# Nanobody variants against a Chloroflexota PCRF domain-containing protein

Target, a PCRF domain-containing protein from a Chloroflexota bacterium: MTNLNADDQSPEKHPSGDKAQVERYQQLVLEYEKLAAEIDGLLMRNDGGTEEMSDEDYRRYRKLADQRDEVHNQLRHLESILFDDN

Starting nanobody (VHH), numbered sequentially along the chain: QVQLQESGGGLVQPGGSLRLSCAASGTAVRSSALGWYRQAPGKERELVASIGVAGYIKYAESVEGRFTISRDNVKNTLYLQMNSLKPEDTAMYYCRDLLSGSWGQGTQVTVSS

Computed backbone of the complex, before any changes:
């Protein structure tokens, strides 16, 4: 029998979404942070903007921004599900 | 180990204002999904306002236009600005980290004439 402290375990104040949706939200948060960091790095190499980007850097920027926007939309969708269930 | 500590509650007259604070530790507010909940005597705990990692904000219909949720990433603190308070807003107010499920201890708001 393992050492368990029952009063430190699963508080009953859970969000209404199931465990899989919470885990997916957490995965999307990590992806969002990674994409934001990659975009920031690309912007920093180009003096903080897109005006001086090479064609290759601009295409990379657009791909990253589109991916970020999609993750953002998925985050917002899950937020409405996870936070609305009173 | 997310820890949340609410403050700023009190007694206020109808029409008055209060600002609640929720100081967070063990998580960064800028990358957290956070919410304010309230529980009036004899009622179920209900969502008042939430702010997602992507900045999506939702309000309960009963408080929209009167309450404003915000966060200060430097102070690592979540806020609830409550204006035009009504007796119906009387409740214990809780801060919650929506992903970990952690709750604060609560701060009492009483709106009484």
């Amino acid at each position: 029998m393992t050492n368990l402290n029952a009063d430190d375990q699963s508080p009953e104040k859970h969000p209404s979404g199931d465990k899989a949706q919470v885990e997916r939200y957490q995965q999307l948060v990590l992806e969002y942070e990674k994409l934001a960091a990659e975009i920031d790095g690309l912007l920093m190499r180009n003096d903080g903007g897109t005006e001086e980007m090479s064609d290759e850097d601009y295409r990379r920027y657009r791909k990253l921004a589109d991916q970020r926007d999609e993750v953002h939309n998925q985050l917002r969708h899950l937020e409405s599900i996870l936070f609305d269930d009173n | 180990q997310v820890q949340l500590q609410e403050s700023g509650g009190g007694l206020v007259q109808p029409g008055g204002s209060l600002r609640l604070s929720c100081a967070a530790s063990g998580t960064a507010v800028r990358s957290s999904a956070l919410g304010w909940y309230r529980q009036a005597p004899g009622k179920e705990r209900e969502l008042v306002a939430s702010i997602g990692v992507a900045g999506y904000i939702k309000y309960a219909e009963s408080v929209e236009g009167r309450f404003t949720i915000s966060r200060d990433n430097v102070k690592n603190t979540l806020y609830l600005q409550m204006n035009s308070l009504k007796p119906e807003d009387t409740a214990m107010y809780y801060c919650r980290d929506l992903l970990s499920g952690s709750w604060g201890q609560g701060t009492q708001v009483t709106v009484s004439s």

All structures and binding outcomes here are computed predictions, not measurements.

## V53N/L99W

Binder V53 sits in CDR2 and L99 in CDR3. Neither has known contacts, since the starting nanobody cannot be placed reliably on the target. Variant V53N/L99W, scored against the target, shows a large gain in predicted affinity and becomes the parent sequence.

N53 rests on target L75 and forms a backbone hydrogen bond with E79. W99 covers target Q26, V29 and L30, with a backbone hydrogen bond to Q26. Its broad ring plausibly anchors CDR3 on this partly hydrophobic helix, though either change could contribute.

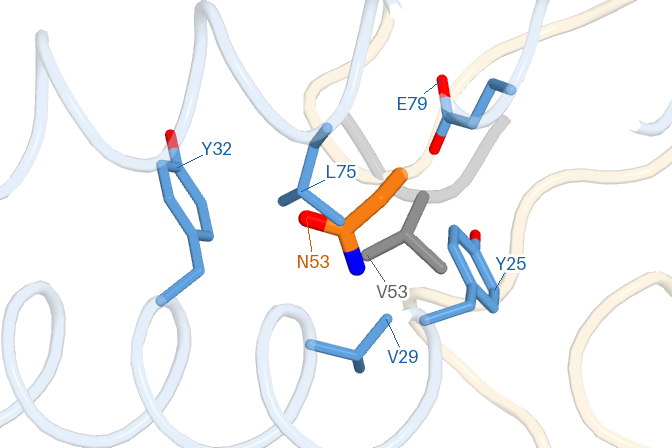
V53N beside target Y25, V29, Y32, L75 and E79, with the old side chain gray, the new one orange and target residues blue. Here and below, any dashes link polar atoms that lie close in one sampled model; the text follows the consensus of the predictions, so the two can differ.

## A28I/N53V

Binder A28 in CDR1 has no lasting contact, while N53 meets target L75 and E79. Due to A28I/N53V, the modelled interaction is reinforced, and both changes carry forward.

I28 also stays clear of the target. V53 keeps the backbone bond and adds target Y32, so a nonpolar side chain may suit this spot. With valine restored, W99 looks like the source of the earlier gain.

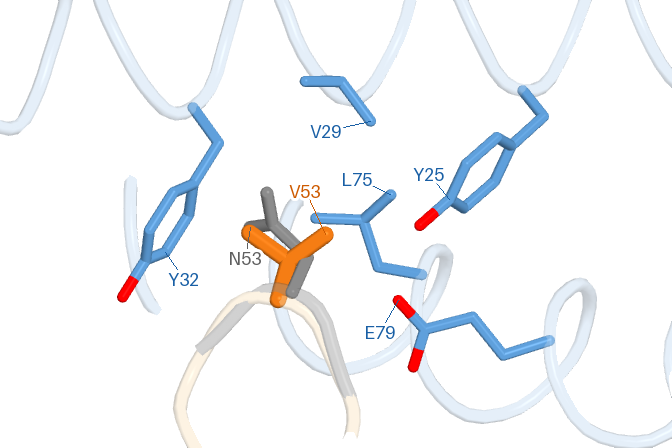
N53V near target Y32, L75 and E79.

## Y56F/W99I

Binder Y56 in CDR2 leans on target R76, and W99 spans Q26, V29 and L30. Relative to the parent sequence, Y56F/W99I sharply reduces predicted binding and is dropped.

The binder shifts, and F56 only grazes target R76 and E79. I99 meets target Y25 and Q26 but loses V29, L30 and the backbone bond, probably because isoleucine lacks tryptophan's reach.

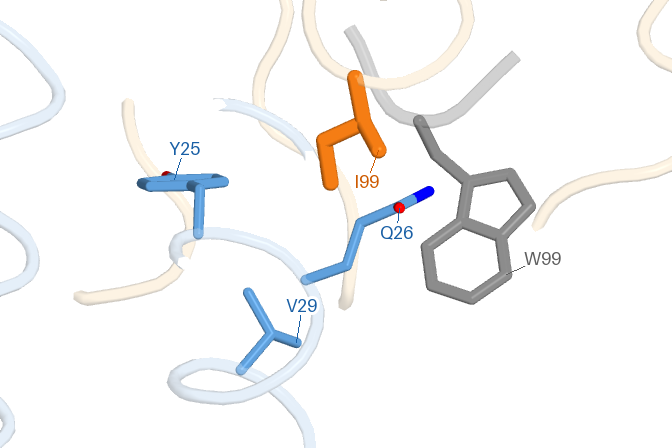
W99I near target Y25, Q26 and V29, with the old binder laid onto the new pose.

## G52H/L98N

Binder G52 in CDR2 brushes target E79, while L98 in CDR3 nestles among Y25, E79, L82 and F83. G52H/L98N is predicted to yield a much looser binder and is discarded.

No reliable complex emerges. Asparagine may be too polar for this largely hydrophobic patch, or histidine may crowd the space left by glycine.

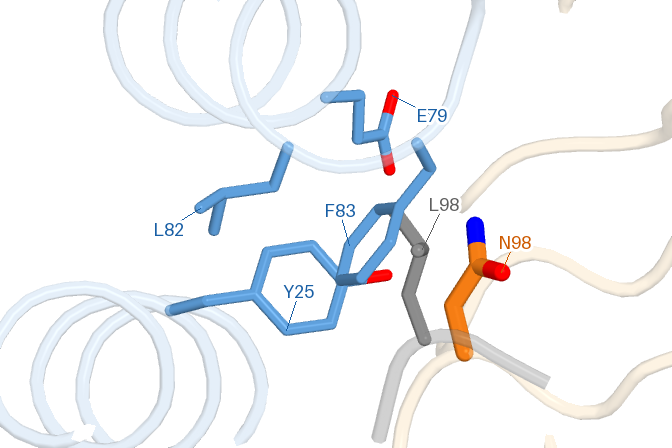
L98N with target Y25, E79, L82 and F83.

## Y56R/W99I

Binder Y56 contacts target R76, and W99 lies over Q26, V29 and L30. Scoring Y56R/W99I suggests far poorer binding, so the parent sequence stays.

The model finds no dependable placement. Both variants containing W99I fare badly, which points toward the missing tryptophan, although both also replace Y56.

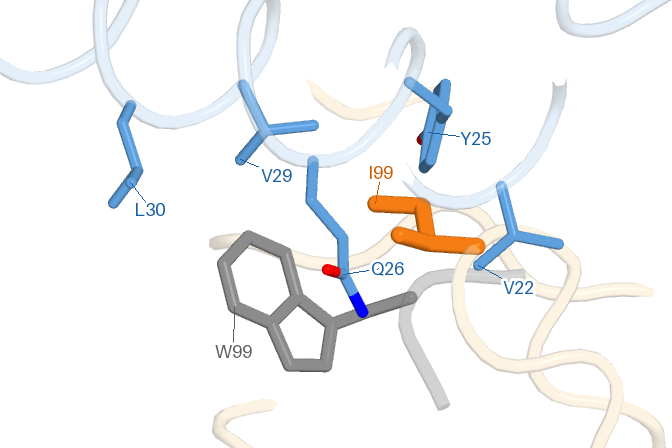
W99I near target Q26, V29 and L30, with the variant laid onto the earlier design's pose.

## S32H/L34V

In CDR1, binder S32 skims target Y25 and L34 skims F83. Variant S32H/L34V shows a loss in computed affinity and is not kept.

Both new residues remain marginal contacts, and binder A54 loses target Y32. The contacts explain little here. Position 34 usually faces the nanobody core, so an indirect effect on loop shape is possible.

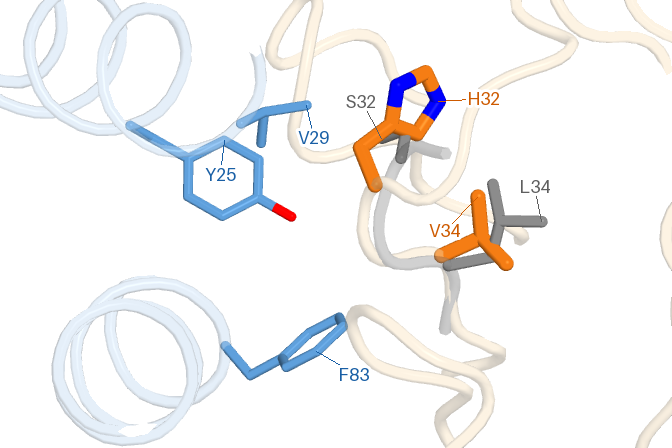
S32H/L34V near target Y25, V29 and F83.

## R96Y/L98I

In CDR3, binder R96 hydrogen-bonds to the backbone of target L82, and L98 touches Y25, E79, L82 and F83. Due to R96Y/L98I, the predicted interaction is strengthened, making this the parent sequence.

I98 keeps the same partners, while Y96 lies against target F83 and N86. Binder framework residues Y37 and R45 gain hydrogen bonds to N86, though V53 loses target Y32. The new ring may help settle the target's C-terminal end against the framework.

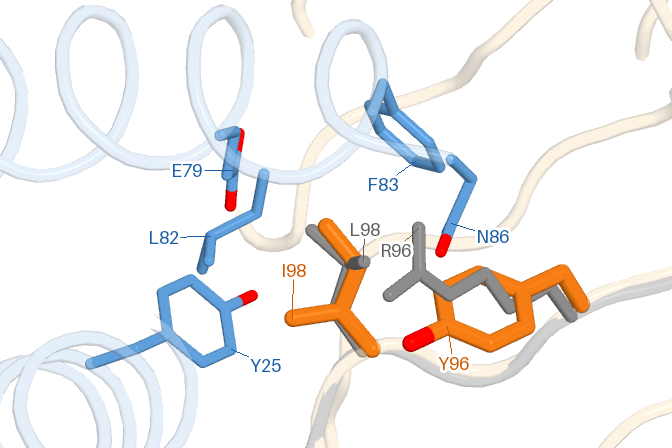
R96Y/L98I with target Y25, L82, F83 and N86.

## S31T/I98V

Binder S31 in CDR1 hydrogen-bonds to target E33, and I98 occupies the patch around Y25 and F83. S31T/I98V does essentially nothing to predicted binding, and the parent sequence is retained.

T31 loses the hydrogen bond. V98 gives up target E79 but holds Y25, L82 and F83, suggesting that these hydrophobic contacts matter more than either lost one.

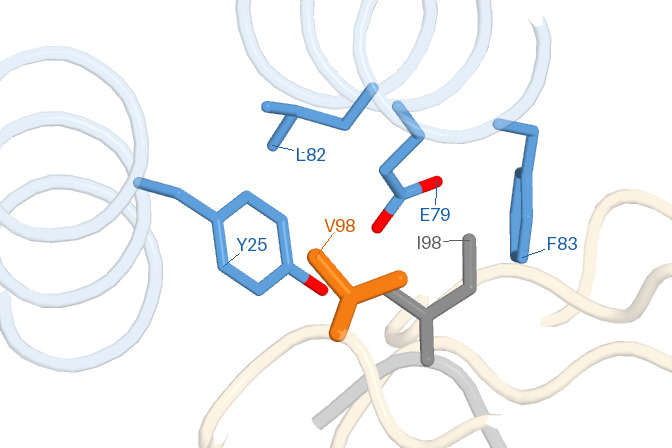
I98V among target Y25, E79, L82 and F83.

## G35S/Y56F

Binder G35 in CDR1 lies just within reach of target F83, and Y56 rests on R76. Applied to this binder, G35S/Y56F yields much looser modelled binding and is set aside.

F56 keeps target R76, and S35 presses on F83. Binder K58 gains a salt bridge with target D84, but R45 and Y96 lose N86, and S31 loses its bond to E33. Serine may take up room that F83 needs, though the missing tyrosine hydroxyl could also matter.

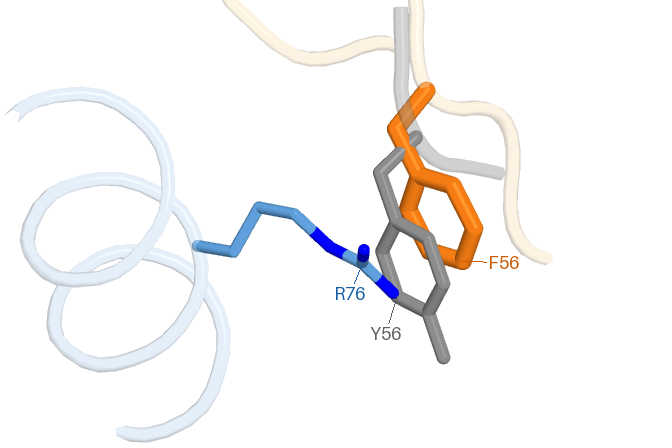
Y56F beside target R76.

## I98L/W99L

Binder I98 meets target Y25, E79, L82 and F83, while W99 covers Q26, V29 and L30. Scoring I98L/W99L suggests poorer binding, and neither change is adopted.

L98 keeps all its partners. L99 reaches only target Y25 and Q26 and lacks the backbone bond, so losing the large ring is the likelier cause.

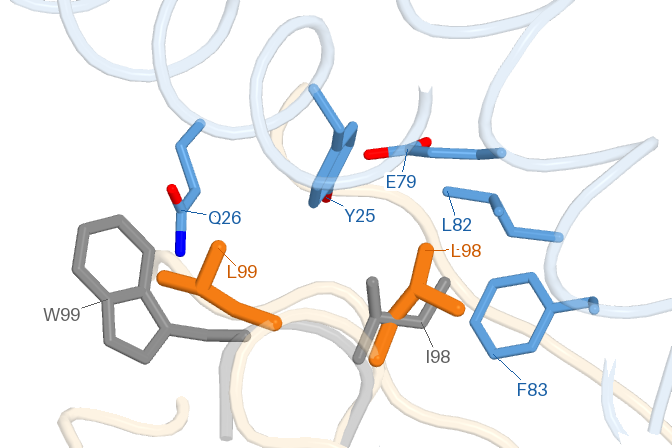
I98L/W99L near target Y25, Q26, L82 and F83, with the old binder laid onto the new pose.

## A33L/L34F

Binder A33 in CDR1 touches target E79 and F83 and forms a backbone hydrogen bond with Y25. L34 hardly reaches F83. Variant A33L/L34F shows a large loss in predicted affinity and is dropped.

L33 adds packing against target Y25 and L82, and F34 stays peripheral. However, binder Y37 loses its hold on target F83 and N86. The extra bulk may push the target's tail off the framework.

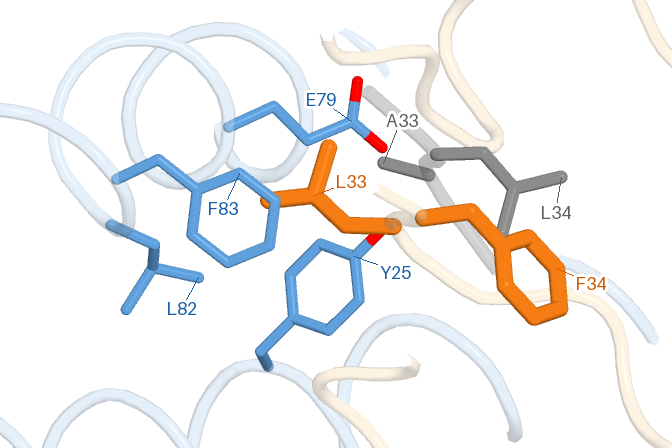
A33L/L34F with target Y25, E79, L82 and F83.

## G52R/A54K

In CDR2, binder G52 grazes target E79, and A54 sits against Y32 and H72. Due to G52R/A54K, the modelled interaction is undermined, so the parent sequence stands.

R52 contacts target E79 and F83 and forms a salt bridge with D85, while K54 keeps only H72. The binder moves, and its Y37 loses hydrogen bonds to target F83 and N86. Accommodating the long side chains apparently costs more than the charge pair returns.

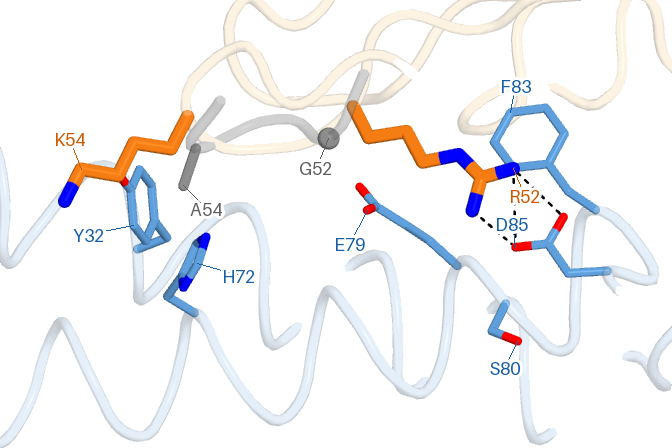
G52R/A54K near target Y32, H72, E79, F83 and D85.

## S32I/G35F

Binder S32 and G35 make only faint contact with target Y25 and F83, respectively. S32I/G35F greatly reduces predicted binding and is not carried forward.

I32 has no stable partner, and F35 meets target P15 and F83 in a shifted complex. Binder A33 and Y37 lose their hydrogen bonds to target Y25 and F83. As with G35S, a side chain here may crowd F83.

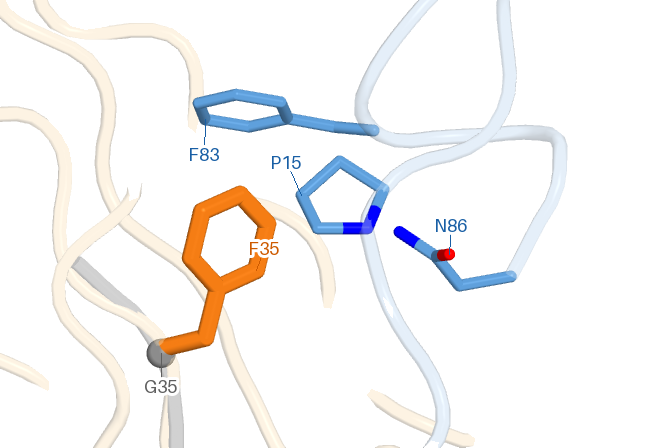
G35F near target P15, F83 and N86, with the old binder laid onto the new pose.

## V53Y/Y56D

Binder V53 touches target V29 and L75 and has a backbone hydrogen bond with E79. Y56 lies along target R76. V53Y/Y56D yields a looser binder in the model and is discarded.

Y53 trades target L75 for Y32 and a hydrogen bond to E33. D56 forms a salt bridge with target R76 and a hydrogen bond with H72. Binder S31 loses its bond to E33, and A54 loses Y32. The new polar contacts may not repay the lost packing and the cost of shedding water.

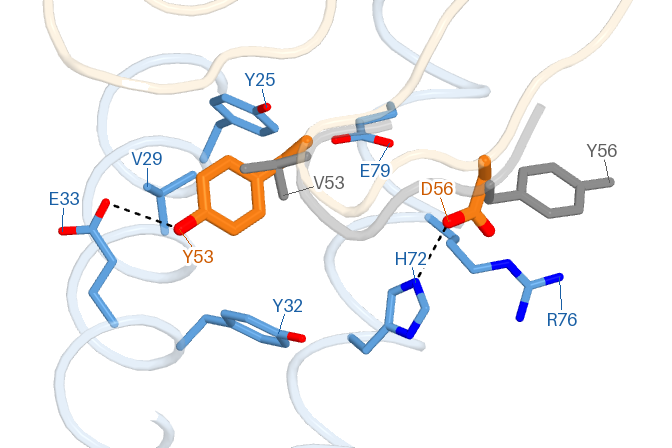
V53Y/Y56D with target V29, Y32, E33, H72 and R76.

## Y56R/I98L

Binder Y56 contacts target R76, and I98 contacts Y25, E79, L82 and F83. Scoring Y56R/I98L suggests unchanged binding, and the parent sequence is kept.

L98 preserves those contacts. R56 lies against target R76 despite their like charges, perhaps offset by new backbone bonds from binder R30 and S31 to target E33. This tolerance further implicates position 99 in the losses with Y56R/W99I and I98L/W99L.

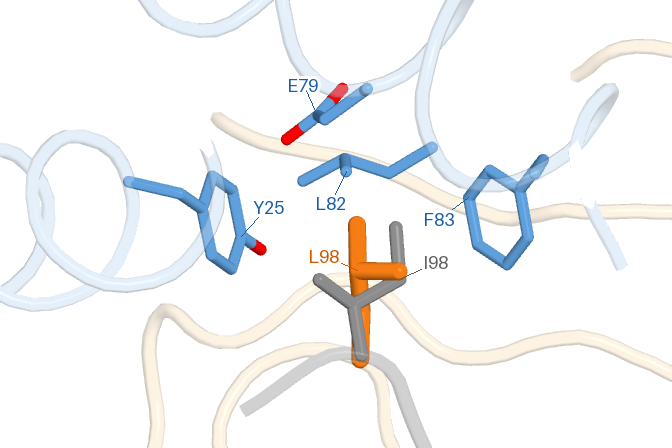
I98L among target Y25, E79, L82 and F83.

## I98F/W99F

Binder I98 fills the patch formed by target Y25, E79, L82 and F83, next to W99 on Q26, V29 and L30. Variant I98F/W99F shows a steep loss in computed affinity and is dropped.

F99 retains tryptophan's contacts, but F98 keeps only target Y25 and F83. The binder shifts, and its Y37 and R45 lose hydrogen bonds to target F83 and N86. A ring may be too bulky at 98, although W99F cannot be cleared.

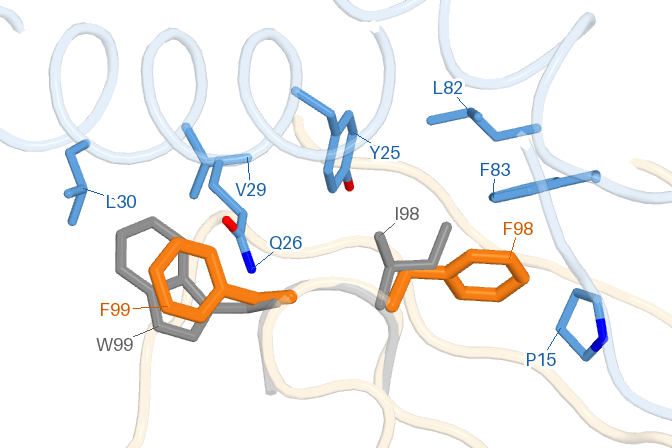
I98F/W99F near target Y25, Q26, L30 and F83, with the old binder laid onto the new pose.

## A54L/Y96Q

Binder A54 rests on target Y32 and H72, and Y96 on F83 and N86. With A54L/Y96Q, the strength of the predicted interaction is essentially undisturbed, and the parent sequence remains.

L54 keeps both partners, and Q96 hydrogen-bonds to target N86. The binder shifts, and its V53 loses target V29 and L75. Contact with N86 may therefore matter more at 96 than an aromatic ring does.

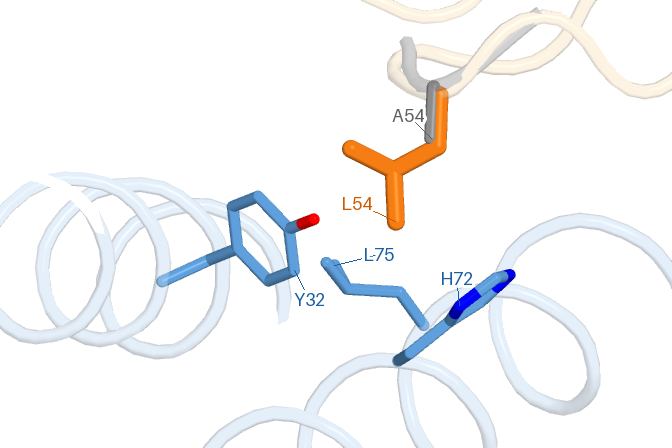
A54L near target Y32, H72 and L75, with the old binder laid onto the new pose.

## A28I/R96Y/L98I/L99W

The best design combines these four changes. It has a confidently modelled interface and is predicted to bind far better than the start.

Final sequence: QVQLQESGGGLVQPGGSLRLSCAASGTIVRSSALGWYRQAPGKERELVASIGVAGYIKYAESVEGRFTISRDNVKNTLYLQMNSLKPEDTAMYYCYDIWSGSWGQGTQVTVSS

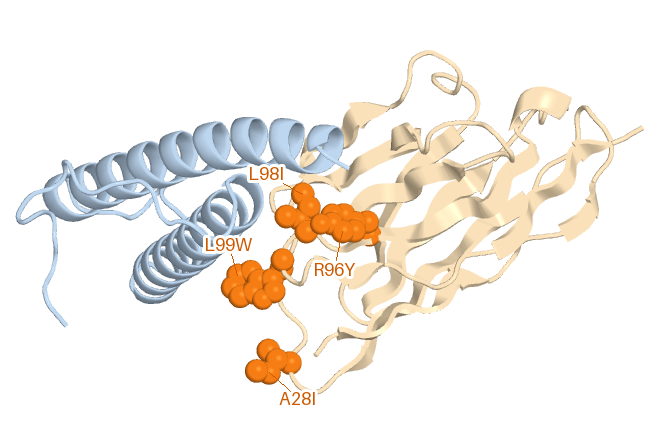
The whole final complex, with the target pale blue, the binder pale orange and side chains that differ from the start as orange spheres.

## What the target wants from a binder

The predictions favor tryptophan at binder position 99, across target Q26, V29 and L30, and an aliphatic residue (isoleucine, leucine or valine) at 98, against Y25, L82 and F83. They also favor a hold on the target's tail: tyrosine or glutamine at 96 reaches N86, supported by framework Y37 and R45. In CDR2, valine at 53 suits target V29 and L75, while 54 and 56 allow some variation.

Although these changes come in pairs, the predictions favor keeping binder A33, G35 and G52 small. They disfavor smaller replacements for W99, asparagine or phenylalanine at 98, and new salt bridges that come at the expense of existing packing or the hold on target F83 and N86.